Side-chain substitutions in a nanobody against ribonuclease P protein component 4

Archaeal ribonuclease P protein component 4 is rich in arginine and lysine, with nonpolar side chains scattered among them. A binder has to cover greasy surface on such a protein without stranding the nearby charges away from water or a polar partner.

The target sequence was: MRRRKDAQKARDLALQRMERLFSLAAAAAQELHPERSDRYVQIARQISTRTRVRMPRHLKRLFCKHCGGFLSPSSARVRLHDGVLTSTCLRCEKQTRRPYYAKKGANAR

The starting nanobody sequence was: QLQLVESGGGLVQAGGSMRLSCAASRNFLPYMMGWHRQAPGKQRELVAKILLWLAEYADSVKGRFTISRDNTKNTVYLQMNSLKVEDTAVYYCAAYSYYDGKDYWGQGTQVTVSS

This is the structural model for those sequences.
Amino acid sequence: MRRRKDAQKARDLALQRMERLFSLAAAAAQELHPERSDRYVQIARQISTRTRVRMPRHLKRLFCKHCGGFLSPSSARVRLHDGVLTSTCLRCEKQTRRPYYAKKGANAR
Amino acid sequence: QLQLVESGGGLVQAGGSMRLSCAASRNFLPYMMGWHRQAPGKQRELVAKILLWLAEYADSVKGRFTISRDNTKNTVYLQMNSLKVEDTAVYYCAAYSYYDGKDYWGQGTQVTVSS
């Protein structure tokens, strides 16, 4: 019981830290500090790796998986079509396509 | 876990303007956010939605309403201009999660447009 409780607390803390770092990255990008936003993403990815806690999918779409940069209006172009989010990173020019909702879910709401 | 609180509603004259706010209890950046409204005796309808920086609007409000977000405050806004009596409704903020299929809704704020 104690080992499982301790592991759950460690996982929850790692997730909480990752969420906070992405909040800081978004704020830095909004304040036109892209280098700070990229650094916050780097730290969050290091936490994920070091703790072996998988980064949640909702955070993974906020940065370029190829170069590690935070995605913002100045660093990416995004399109949503048929429930698929297509992101083009303007730093490395690579695309990532991810389902966001089932094909009709987001439009029906 | 995600809690949404709307504010900014009230009584306004036709032709007037009003801004609604929706404060989120935590980082909402990855969520698609939306405003819906429900007039008496009608079904709830989508007004506007925003994902990242992509905004979309119902035809009835295009050019008059603007959805925006402030990520430092975890707040989404609905700026409503050139208000009409037909815009009278309870306005709800929503967050859509594709992860767990769970949608989050605020309790609503009343907007009343008088002639």

All structures here were computed, and every verdict on binding came from a prediction of the interface rather than a measurement. Numbering runs sequentially along each chain, not by an antibody scheme.

The first design, Trp53Val in the binder's CDR2 loop, ranked worse than the start. The tryptophan had lain against target Leu71, Ser72, Pro73, Ala76 and Val78. Valine, which gave no reliable model of the complex, was probably too small to span that patch.

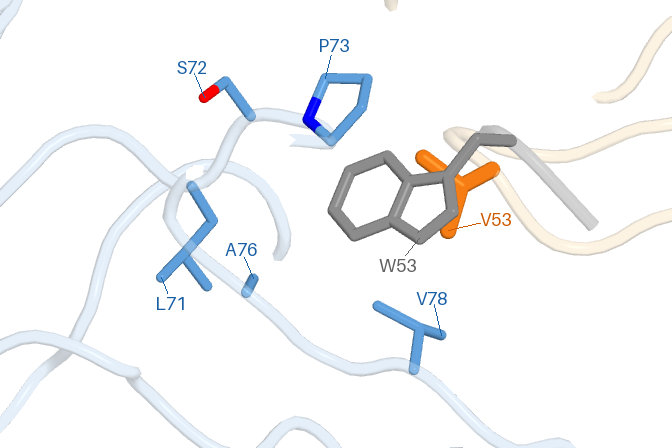
Trp53Val, with the old side chain in gray, the new one in orange, and target Leu71, Ser72, Pro73, Ala76 and Val78 in blue. Here and below, any dashes link polar atoms that lie close in one sampled model; the text goes by what most predictions agree on, which may be fewer bonds.

With Leu29Phe in CDR1, computed binding went up, and this became the best design so far. Phenylalanine kept the leucine's contacts with target Ala26 and Leu62 and also reached Phe70, suggesting that the ring filled the nonpolar space more fully. Target Arg61 meanwhile traded its contact with binder Tyr98 for a hydrogen bond to binder Tyr99.

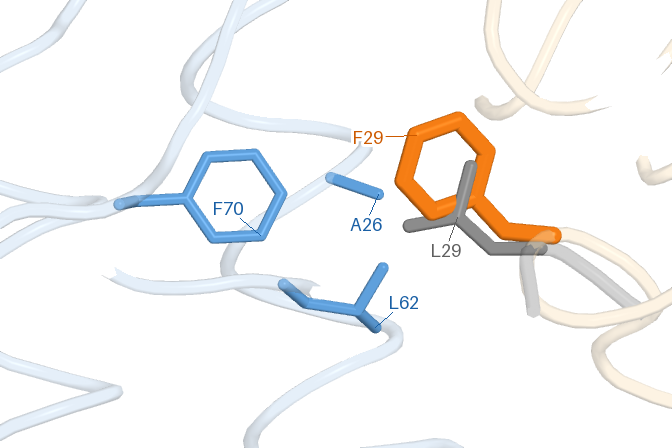
Leu29Phe beside target Ala26, Leu62 and Phe70.

Leu54Gly, made in CDR2 of the Phe29 design, ranked far worse. Leucine had covered target Val78, Arg79 and Leu80, and without it the binder could not be placed with confidence. Glycine offers no side chain to bury and loosens the backbone, either of which could have mattered.

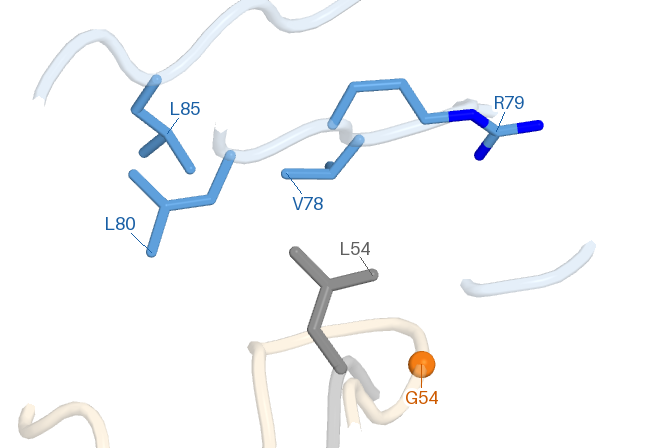
Leu54Gly with target Val78, Arg79, Leu80 and Leu85.

Trp53Thr sent computed binding sharply down. The bound arrangement became uncertain, but a short, partly polar side chain was unlikely to replace the broad indole ring over target Leu71, Pro73 and Val78.

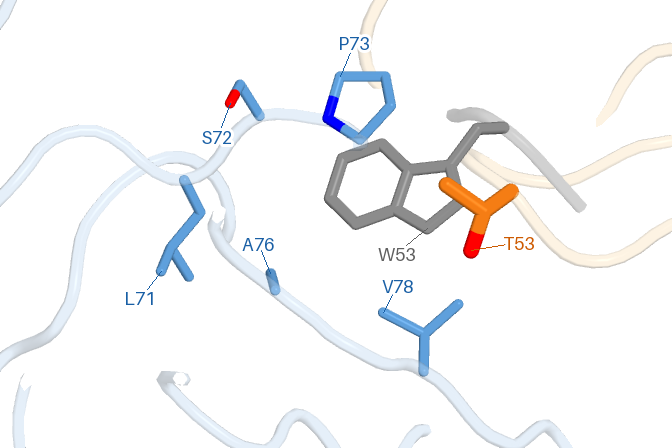
Trp53Thr near target Leu71, Pro73 and Val78.

Phe29Trp ranked far worse than the best design so far. Phenylalanine had fitted among target Ala26, Leu62 and Phe70, whereas tryptophan yielded no dependable structure. The site appeared to have room for a single ring but not a fused pair.

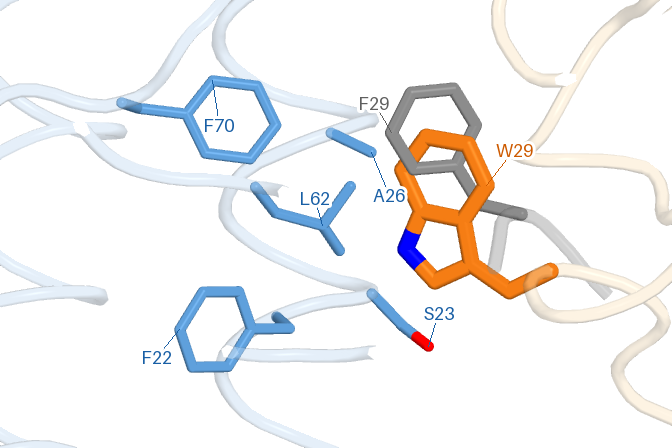
Phe29Trp among target Phe22, Ser23, Ala26, Leu62 and Phe70.

In CDR3, Tyr99Ser left the ranking about the same and was not kept. Tyrosine had touched target His58 and hydrogen-bonded to Arg61, while serine made no lasting contact. Binder Tyr98 took up a hydrogen bond to Arg61, which may have offset the loss.

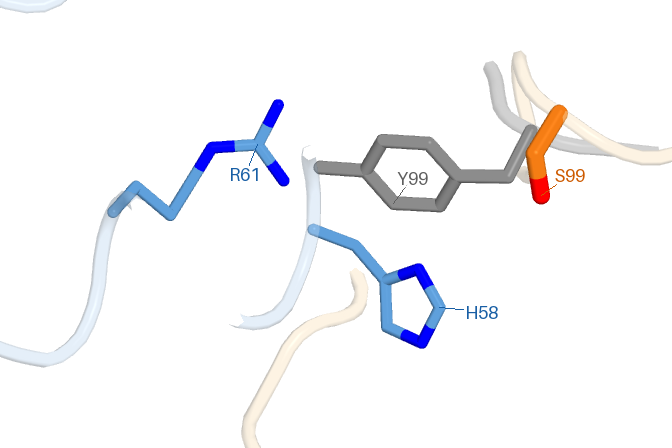
Tyr99Ser with target His58 and Arg61.

Computed binding fell steeply with Met32Glu in CDR1. Methionine had rested against target Tyr100, and the glutamate design had no trustworthy placement. One plausible cost was stripping water from a carboxylate, which even a positively charged target repays only if a partner lies within reach.

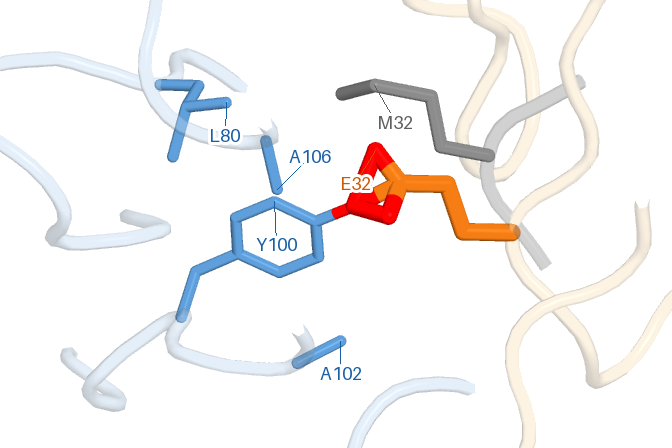
Met32Glu near target Leu80, Tyr100, Ala102 and Ala106.

Leu51Asp in CDR2 ranked better and was carried forward alongside Phe29. Leucine had touched target Leu80 and Tyr100. Aspartate stayed against Tyr100, hydrogen-bonded to it and formed a salt bridge with target Arg61, so this charge had partners that probably paid for its burial. Elsewhere, binder Pro30 reached target Leu59 and binder Tyr98 reached His58, while binder Leu54 left Arg79 and binder Tyr99 lost its hydrogen bond to Arg61.

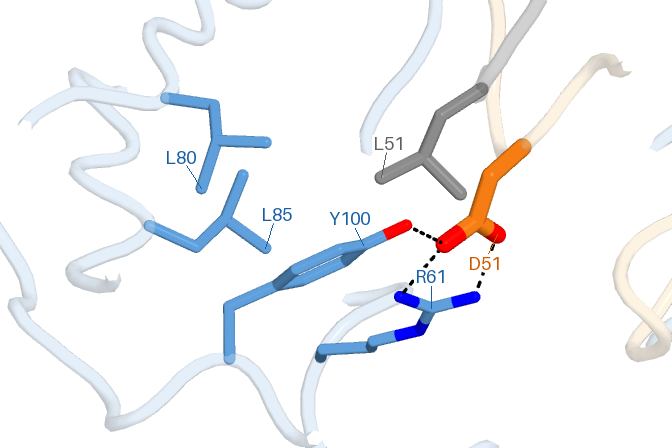
Leu51Asp with target Arg61, Leu80, Leu85 and Tyr100.

On that background, Pro30Ile in CDR1 lowered computed binding. Proline had sat against target Leu59 and Leu62, but isoleucine only grazed Phe22 and Ser23. Proline's ring restricts the backbone and may have held the loop facing the two leucines.

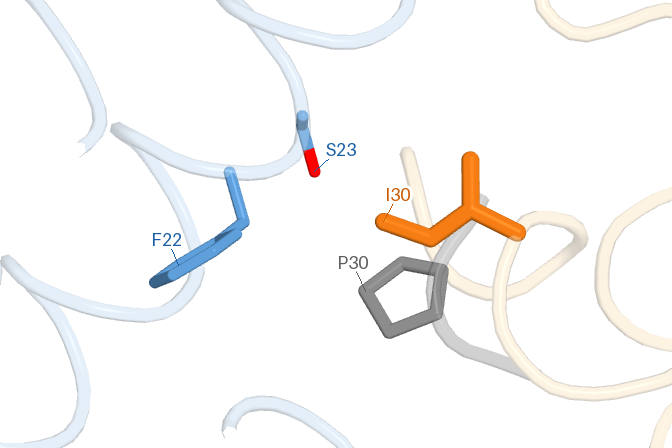
Pro30Ile near target Phe22 and Ser23, with the old binder laid onto the new pose.

The design carrying Asp51Met ranked far worse. No convincing complex emerged, and methionine could not supply the salt bridge to target Arg61 or a comparable hydrogen bond to Tyr100. Since leucine had been tolerated here, methionine's longer shape may have added to the cost of losing the charge.

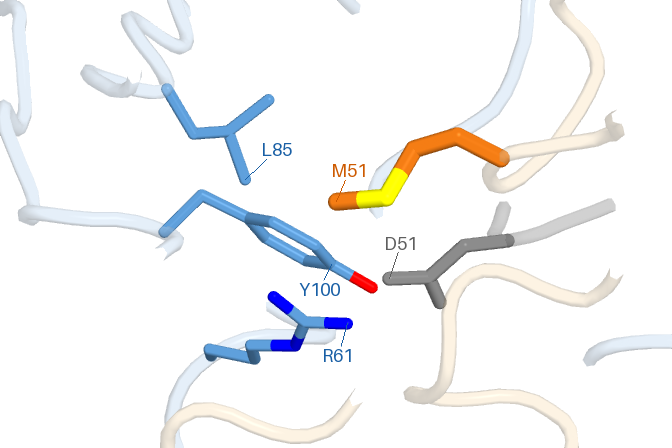
Asp51Met beside target Arg61, Leu85 and Tyr100.

Glu56Thr, also in CDR2, ranked worse. Glutamate had only brushed target Leu80, threonine had no consistent contact, and binder Tyr98 lost touch with target His58. These small changes did not clearly explain the result.

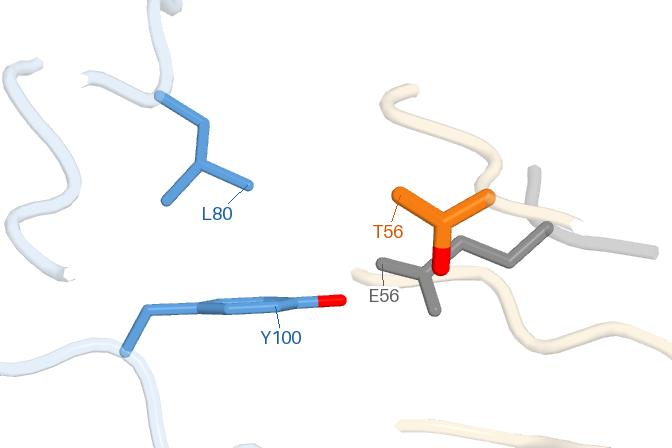
Glu56Thr with target Leu80 and Tyr100.

After Leu54Asn, computed binding went far down. The leucine had been lying against target Val78, and the new complex could not be modelled reliably. Asparagine is close to leucine in shape but polar, so together with the glycine result this pointed to a need for nonpolar bulk.

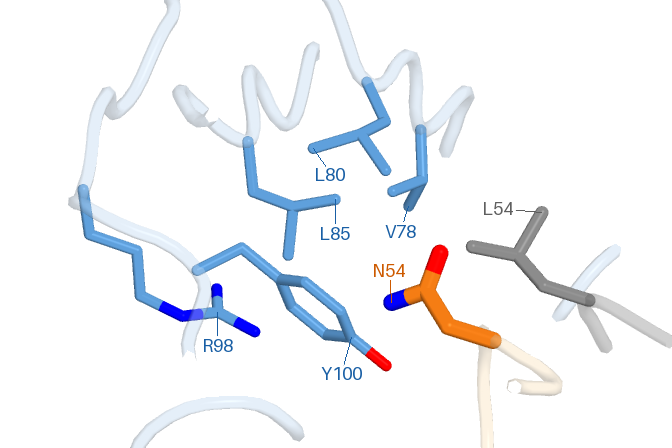
Leu54Asn among target Val78, Leu80, Leu85, Arg98 and Tyr100.

Trp53Tyr ranked far worse and left the binder's position unresolved. An aromatic ring alone was evidently not enough for the target patch from Leu71 to Val78. Valine, threonine and tyrosine all fell short, suggesting that the indole's size and shape mattered.

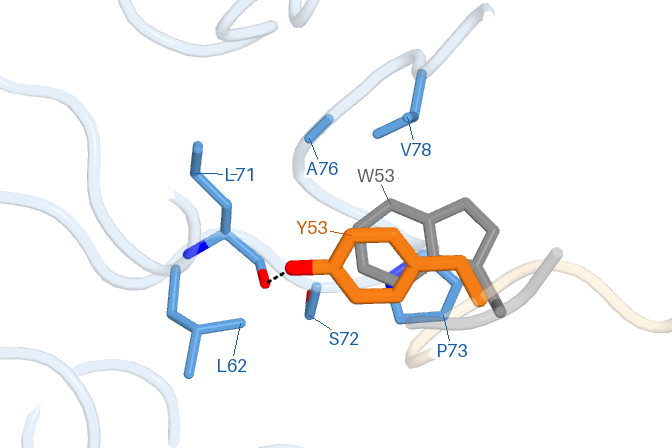
Trp53Tyr near target Leu62, Leu71, Pro73 and Val78.

Tyr99Leu in CDR3 raised computed binding greatly and joined Phe29 and Asp51 in the best design so far. By this stage the tyrosine had no stable contact, whereas leucine settled against target Leu15, Glu19, Pro56 and His58. Binder Tyr98 also gained contact with target Ala102. A compact, branched hydrocarbon apparently fitted a patch that neither tyrosine nor serine had filled, so the earlier neutral result had not exhausted this position.

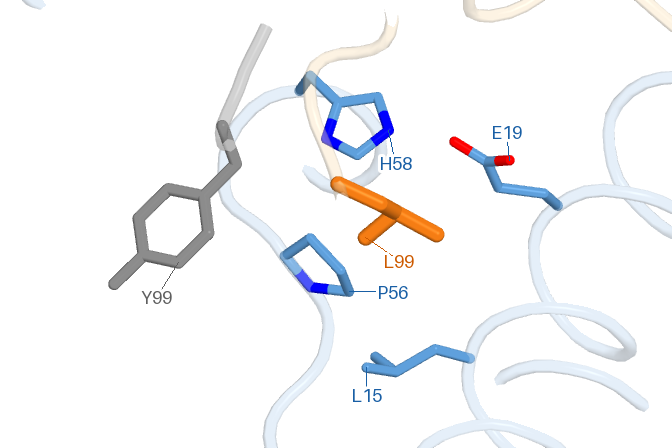
Tyr99Leu with target Leu15, Glu19, Pro56 and His58, the old binder overlaid on the new pose.

Next door, Tyr98Phe ranked far worse. Tyrosine had contacted target His58, Arg61 and Ala102, and phenylalanine retained only His58. Binder Tyr31 gained contact with target Glu19, but the binder's Met32 backbone and His36 lost their hydrogen bonds to target Asn107. The hydroxyl may have helped to position the target's C-terminal tail indirectly.

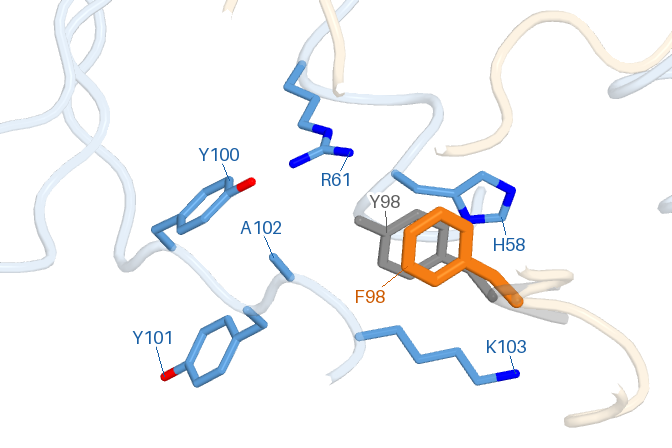
Tyr98Phe beside target His58, Arg61 and Tyr100 through Lys103.

Computed binding went down with Asp103Phe in CDR3. Aspartate had lain against target Gly105 and Ala106 and hydrogen-bonded to the Ala106 backbone. Phenylalanine added contact with Ala108, and binder Trp53 with target Ala76, but that hydrogen bond disappeared, as did those from binder Met32 and His36 to Asn107. Extra nonpolar contact seemed a poor trade for polar links to the tail.

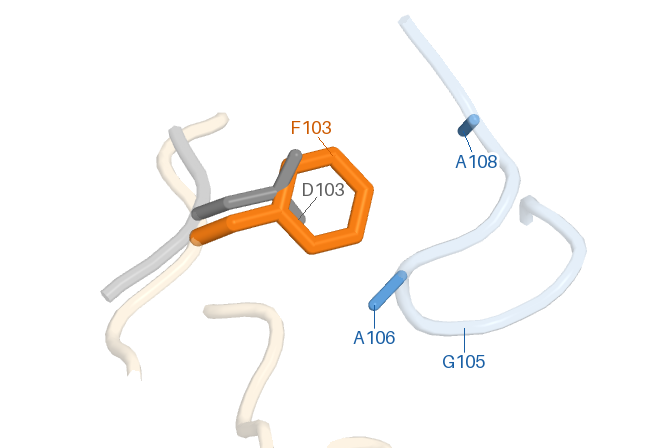
Asp103Phe with target Gly105, Ala106 and Ala108.

Pro30Gly ranked far worse than the best design so far, in which proline touched target Glu19 and Leu59. Glycine made a backbone hydrogen bond to target Arg61, and the binder shifted: its Asn27 moved from target Ser23 to Glu19, its Phe29 left Phe70, and its Met32 lost the hydrogen bond to Asn107. As with isoleucine, losing proline's constraint probably unsettled CDR1.

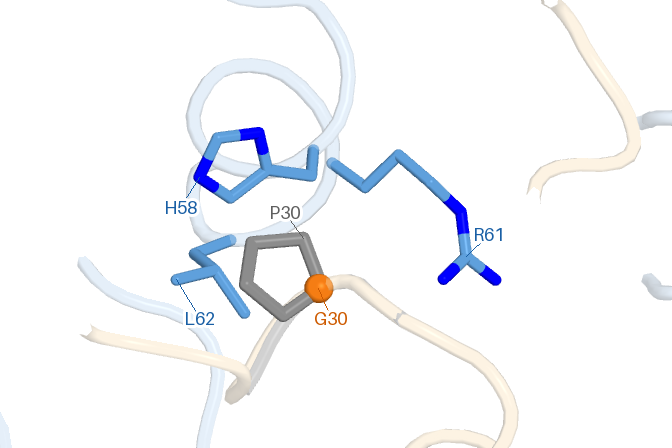
Pro30Gly near target His58, Arg61 and Leu62, with the old binder superimposed on the new pose.

The best design overall combined Leu29Phe, Leu51Asp and Tyr99Leu. It ranked far better than the start, and its interface was predicted with confidence.

Its sequence was: QLQLVESGGGLVQAGGSMRLSCAASRNFFPYMMGWHRQAPGKQRELVAKIDLWLAEYADSVKGRFTISRDNTKNTVYLQMNSLKVEDTAVYYCAAYSYLDGKDYWGQGTQVTVSS

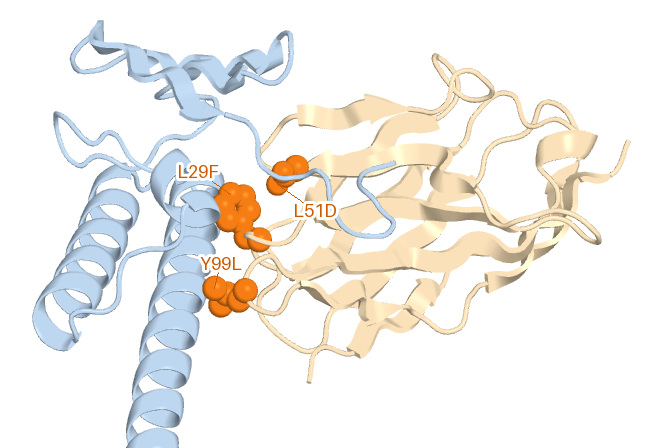
The whole final complex, with the target in pale blue, the binder in pale orange and the side chains that differ from the start as orange spheres.

Against this target, the predictions favored nonpolar side chains matched closely to each patch. On the binder, that meant Phe29 against target Ala26, Leu62 and Phe70, Trp53 across Leu62 and Phe70 through Pro73, Leu54 on Val78, and Leu99 among Leu15, Glu19, Pro56 and His58, with a rigid Pro30 in CDR1. They favored polar groups where specific partners were available: binder Asp51 for target Arg61 and Tyr100, and binder Asp103, His36 and the Met32 backbone for the tail at Ala106 and Asn107. They also preferred keeping binder Tyr98 and Glu56, for less clear reasons.

The predictions argued against shrinking Trp53, enlarging Phe29 to tryptophan, replacing Pro30, making Leu54 tiny or polar, putting an acid at position 32, and exchanging either well-paired aspartate for a nonpolar side chain.